We begin with an antibody Fv modelled against Immunity protein 22 from Pseudomonadota, or possibly one domain of it. Every structure and effect here is computed, and nothing is measured in the lab.

Target: MNKIDYSDDDDFYDQGFEHKGFVSIWIGLSNDKTDMDIDVLQNLCGVGYYELNNQEINHLDFGLVPIDFLIKDLSYSDTFVDHFMHYSRLKGIDHGRWIIAQYDFKYDPLKIKRPIQNDPIFIGYFHYLTME

Starting design: VH: QVQLQQSGAELARPGASVKLSCKATGYTYSKQYDQWVKQRPGQGMEWIGAINLSNGVKRYTQKFKGKATLTADKSSSTAFMQLRSLASEDSAVYYCARQLKYKLKIEEEYWGQGTTLTVSS VL: QAVVTQESALTTSPGETVTLTCRSSTGAVTEGHTVNWVQEKPDHLFTGLIGGTTNRFPGVPARFSGSLIGDKAALTITGAQTEDEAIYFCALDFRGVSVFGGGTKLTVL

Folding the sequences together gives this model.
Amino acid sequence: MNKIDYSDDDDFYDQGFEHKGFVSIWIGLSNDKTDMDIDVLQNLCGVGYYELNNQEINHLDFGLVPIDFLIKDLSYSDTFVDHFMHYSRLKGIDHGRWIIAQYDFKYDPLKIKRPIQNDPIFIGYFHYLTME
Amino acid sequence: QVQLQQSGAELARPGASVKLSCKATGYTYSKQYDQWVKQRPGQGMEWIGAINLSNGVKRYTQKFKGKATLTADKSSSTAFMQLRSLASEDSAVYYCARQLKYKLKIEEEYWGQGTTLTVSS
Amino acid sequence: QAVVTQESALTTSPGETVTLTCRSSTGAVTEGHTVNWVQEKPDHLFTGLIGGTTNRFPGVPARFSGSLIGDKAALTITGAQTEDEAIYFCALDFRGVSVFGGGTKLTVL
């Protein structure tokens, strides 16, 4: 895949997605490995800037696994897993190969001005709590 | 205790490339972020870029785009920085700094001993 | 491009409280800048002190604290010691790109 550099777009730093206390979650279904030289959010989801240190990704192996196995080791997942599982089921997503979480981020695909790929699938954004 | 071991001093000619390494030892697991810093006498500290070892995503200061390329080997906790098209202004000491993250918080930070690069004609 | 500015030098005495500051050319320093503080001692010995503006790293003496004061970031050394004589750098994050200040040389006499 050719990487397209959107850094000159007028909304690259100002899409309005930064939002403390929310986590945005995508599920990947394809065989593609997440460690390929691709920036998933920028290249596949139409995201401009995002805080690198607020991204978490997980995959257990190269097969499809139940999505609760993908989410369980994400930071603070015990505070949002029930809502995530509910919305994933509504979208018909029970299994996946990998998961990306972007913390302090409220993704809205309706605001995206760049191509959005069909995979990974955006599940939703969820409020999370840092108190354990 | 975590320690960062950087690769040894380099002597290079103008136009060459060099690949520096930074290996973390002495810990079990953590999400790791590696940062690279350039220091020249009288020039202070310049942040070059960073790489998330978990997913390979990178960020660079604009000045170093095209000059530096960051890569990592997650299994060995080793980060690499390649510098291309070397010139005299690339002569410096290069440091790596590794941040260990747990539950979205940077909990620890370690610095390597530095790698001296000398570019001579 | 953002410029991060620190005092070039400060002098203090053992037992005194000293505050080093870090300011941005772009305006007030906020929590979004994720301020880091690093100490450089002779022979290029770098030690991370503070990350995330206020979080002291393990092994760093409790006399070091990070904060935001007014429109600047601050590193406060409460009860300075002779071994604290060093150069102190701050670094600010600007949307994924970090910028170092010029460093403050702290002398403890």

H: and L: mark the binder's heavy and light chains, and target residues have no prefix. Numbering runs sequentially along each chain.

The design sits largely on loops. H:Y33, H:N52, H:V57 and H:R59 surround the target's L52. H:R59 also forms a salt bridge with D39 and a hydrogen bond to the Y50 backbone, while H:K58 pairs with D37. From CDR-H3, H:K103 and H:L104 lean on Y76 and its surroundings. L:R95 lies against Y13 and Y49, and L:D93 sits near the like-charged E51.

## Mutant 1

L:R95W is predicted to diminish binding. Tryptophan still lies against Y13 and Y49, but arginine's hydrogen bond to the Y13 backbone disappears. A flexible side chain with a polar tip may suit these tyrosines better than a rigid ring. The starting design remains the parent sequence.

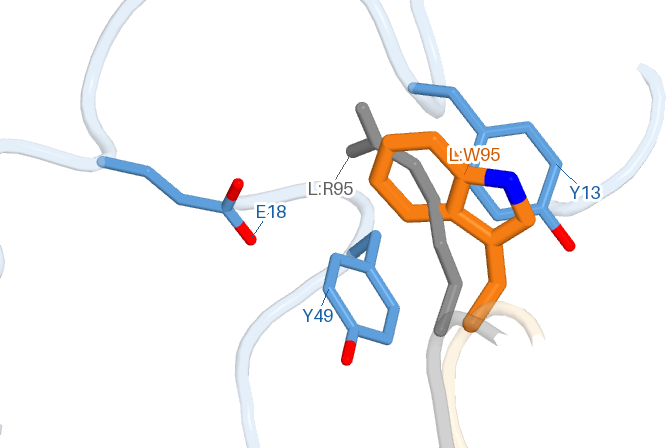
L:R95W near Y13, E18 and Y49, with the old side chain gray, the new one orange and target residues blue. In every panel, a dashed line is a polar contact in that particular model; only those that persist from model to model count as bonds in the text.

## Mutant 2

For H:V57H + H:L104I + L:R95I, the predicted effect is strongly negative. No reliable pose emerges. The mutations disturb the contacts at L52, Y76 and Y13 together, so we cannot blame any one, and none is kept.

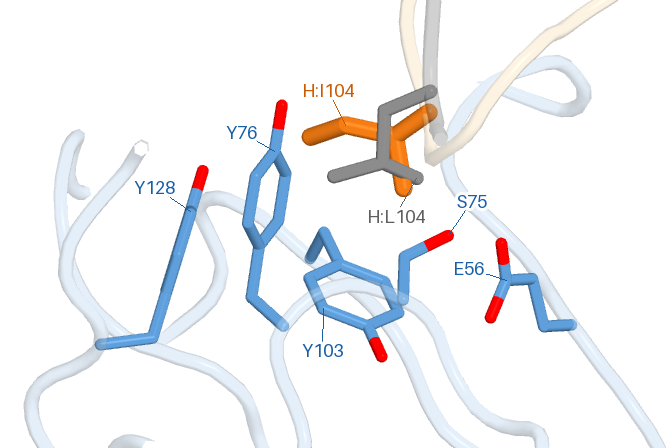
H:L104I with E56, S75, Y76, Y103 and Y128.

## Mutant 3

H:R59Q + L:D93E + L:R95Y is predicted to bind far more weakly. The model cannot place it with confidence. Glutamine lacks the charge to pair with D39, and glutamate keeps a negative charge where one faced E51, but their individual effects are unresolved. The parent sequence stands.

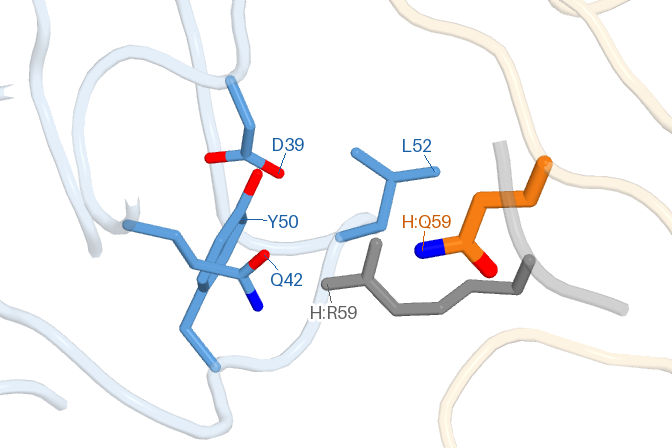
H:R59Q with D39, Q42, Y50 and L52.

## Mutant 4

H:Y33H leaves predicted binding about the same. Histidine preserves the packing on L52 and N53 and adds a hydrogen bond to N53. That bond may merely replace one to water, and the mutation is not adopted.

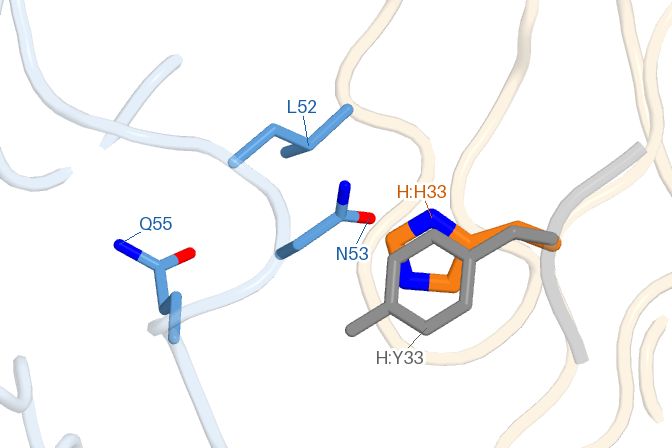
H:Y33H beside L52, N53 and Q55.

## Mutant 5

H:R59T is predicted to diminish binding sharply. With no dependable pose, we reason from what arginine provides: a charge for D39, a donor for the Y50 backbone and a long stem against L52. Short, neutral threonine probably cannot cover these roles, so arginine stays.

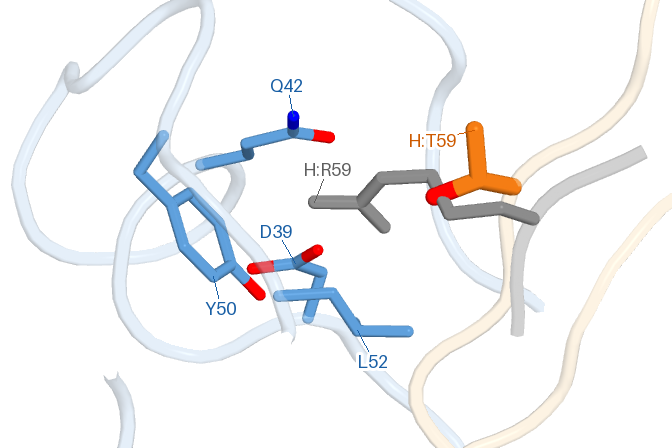
H:R59T near D39, Q42, Y50 and L52.

## Mutant 6

The predicted effect of H:R59Y is strongly negative. The binder again finds no convincing placement. Tyrosine offers bulk and a hydroxyl but no salt bridge, which suggests that size cannot stand in for arginine's charged tip. We keep the parent sequence.

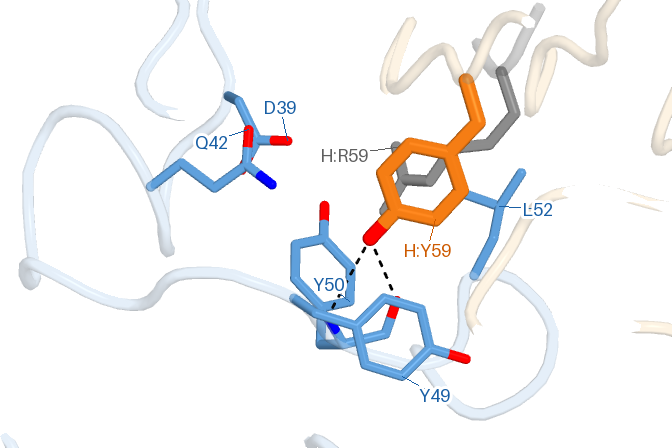
H:R59Y among D39, Q42, Y49, Y50 and L52.

## Mutant 7

With H:V57I, the predicted effect is neutral. Isoleucine keeps valine's contact with L52 and also reaches D39. Extra hydrocarbon beside a carboxylate presumably offers little, and valine remains.

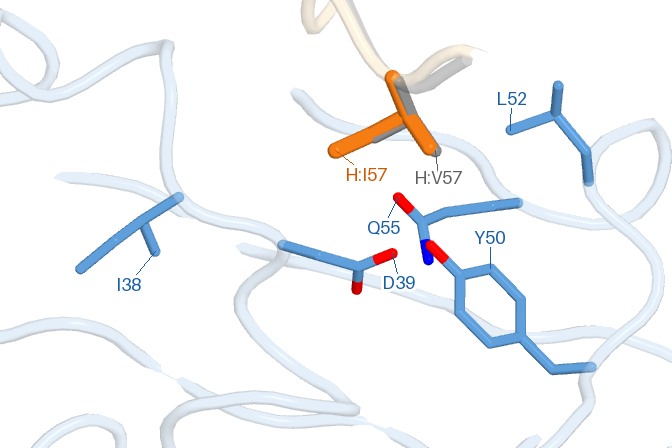
H:V57I with I38, D39, Y50, L52 and Q55.

## Mutant 8

H:N55S is predicted to boost binding. Asparagine donates or accepts a hydrogen bond with Q55, whereas serine only grazes L52, Q55 and I57. The contacts do not explain the gain, though a smaller residue may let the loop settle more easily. This becomes the parent sequence.

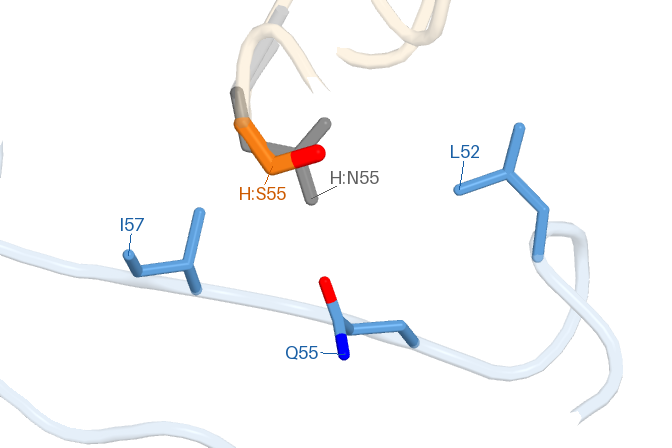
H:N55S beside L52, Q55 and I57.

## Mutant 9

H:K31F + H:R59F + L:R95Y is predicted to bind much more weakly. The pose shifts. H:F31 meets E56, D73 and L74, where lysine has no steady partner, and L:Y95 hydrogen-bonds to Y13. H:F59 rests on L52 but loses the links to D39 and Y50. That loss is a plausible cause given the other replacements of H:R59, though it is not isolated here. Nothing carries forward.

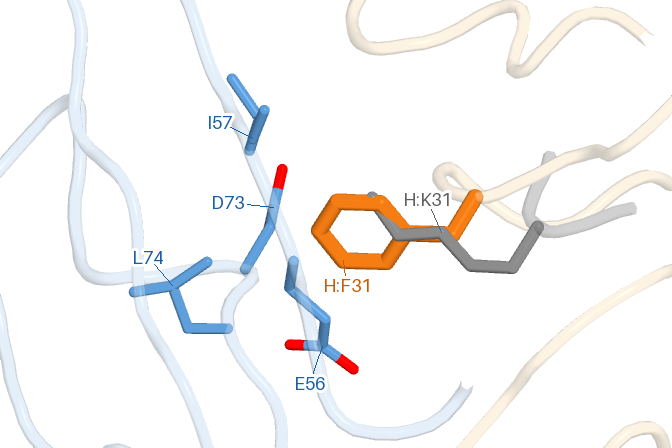
H:K31F with E56, I57, D73 and L74.

## Mutant 10

For H:K103Q + H:L104Y + L:R95T, the predicted effect is negative. In a shifted pose, H:Q103 loses lysine's packing and main-chain hydrogen bond with Y76. H:Y104 lies on M131, away from leucine's site among S75, Y76, Y103 and Y128, while L:T95 still touches Y13 and Y49. A loosened CDR-H3 may be responsible, and the parent sequence is unchanged.

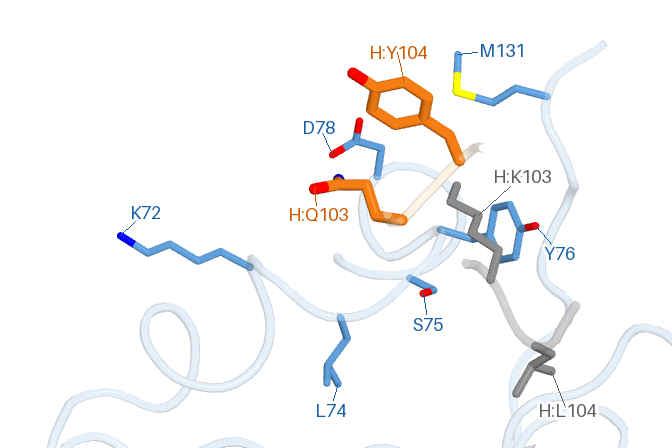
H:L104Y + H:K103Q near K72, L74, S75, Y76 and M131, with the old binder laid onto the new pose.

## Mutant 11

H:V57A is predicted to bind far more tightly. Valine presses against D39 and L52, while alanine only brushes them. H:R59 gains packing on Y50 and L:R95 regains its bond to the Y13 backbone, although the salt bridge from H:K58 to D37 goes. Since isoleucine makes no difference, removing the branched side chain may be what gives H:R59 room. We carry alanine forward alongside H:N55S.

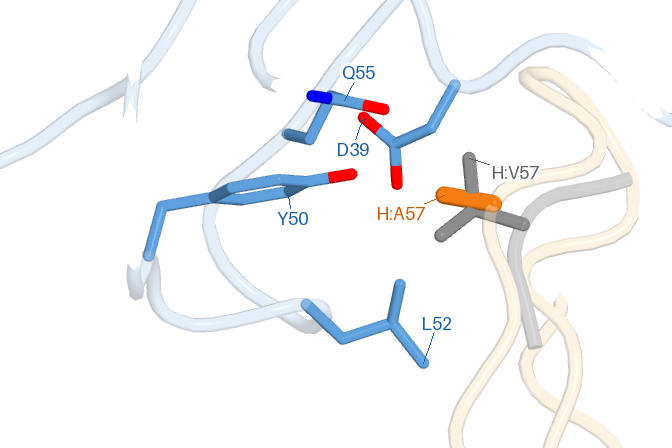
H:V57A with D39, Y50, L52 and Q55.

## Mutant 12

H:Y33T makes little difference to predicted binding. Threonine trades tyrosine's packing on N53 for a hydrogen bond to it, and L:R95 loses its bond to Y13. The position seems not to need a ring, but the mutation is not kept.

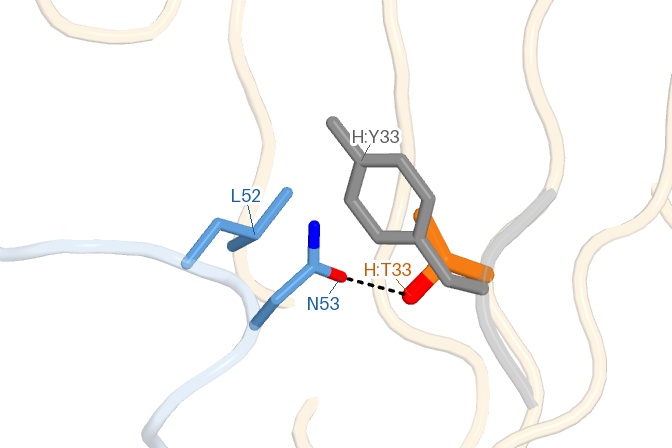
H:Y33T next to L52 and N53.

## Mutant 13

H:N52W + H:R59Y + H:K103S is predicted to diminish binding greatly. No trustworthy pose forms. Tryptophan replaces an asparagine bonded to the backbone at L52 and Q55, and serine shortens a side chain that lies on Y76. H:R59Y alone has a similar effect in the starting design, so we learn little about the other two. The parent sequence holds.

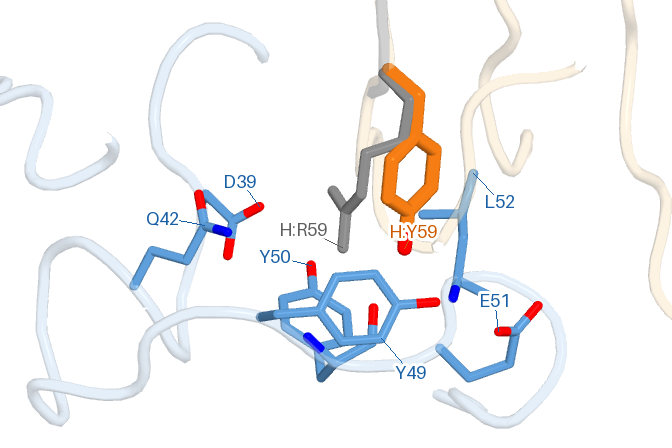
H:R59Y near D39, Y49, Y50 and L52, with the mutant laid onto the earlier design's pose.

## Mutant 14

The predicted effect of H:K31N + H:Y33L + H:N52L is positive. H:N31 largely withdraws from E56. H:L33 packs on the target's L52 where tyrosine meets N53, and H:L52 gives up asparagine's hydrogen bonds to rest on Q55. Elsewhere, H:K65 gains a salt bridge with D5, and H:K103 one with E132. Better nonpolar fit may contribute, but no single mutation can take the credit. All three are kept.

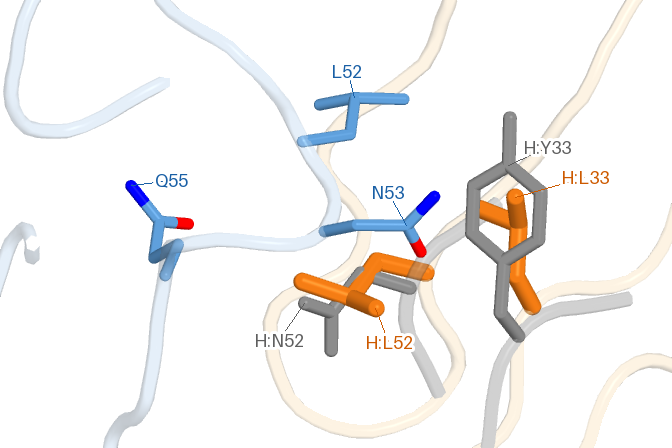
H:N52L + H:Y33L with L52, N53 and Q55.

## What the predictions favor

The best design carries H:K31N + H:Y33L + H:N52L + H:N55S + H:V57A. Its modelled interface is confident, and it is predicted to bind far more tightly than the start.

Final design: VH: QVQLQQSGAELARPGASVKLSCKATGYTYSNQLDQWVKQRPGQGMEWIGAILLSSGAKRYTQKFKGKATLTADKSSSTAFMQLRSLASEDSAVYYCARQLKYKLKIEEEYWGQGTTLTVSS VL: QAVVTQESALTTSPGETVTLTCRSSTGAVTEGHTVNWVQEKPDHLFTGLIGGTTNRFPGVPARFSGSLIGDKAALTITGAQTEDEAIYFCALDFRGVSVFGGGTKLTVL

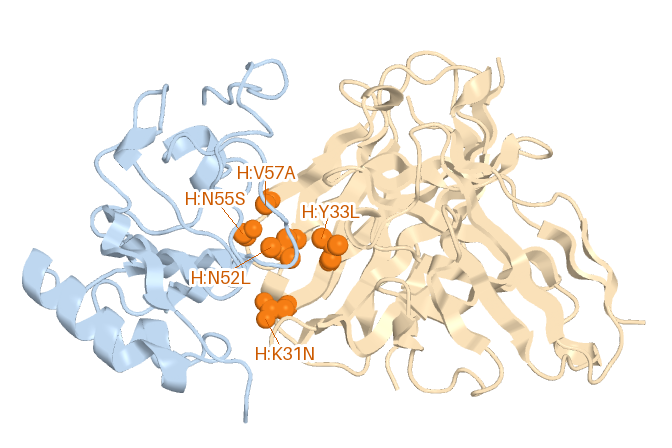
The whole final complex, with the target pale blue, the binder pale orange and side chains that differ from the start as orange spheres.

Above all, the predictions favor arginine at H:59, reaching D39, the Y50 backbone and L52. Nearby they favor small side chains: alanine at H:57 and serine at H:55, which hydrogen-bonds to Q55 in the final model. Position H:33 is tolerant, and leucines at H:33 and H:52 are supported only as a set with H:N31.

Around Y76, the favored design retains lysine at H:103 and leucine at H:104, though neither is tested alone. Against Y13 and Y49, arginine at L:95 is preferred to tryptophan. The predictions argue against neutral replacements for H:R59, branched bulk at H:57, and expecting an added hydrogen bond to be enough by itself.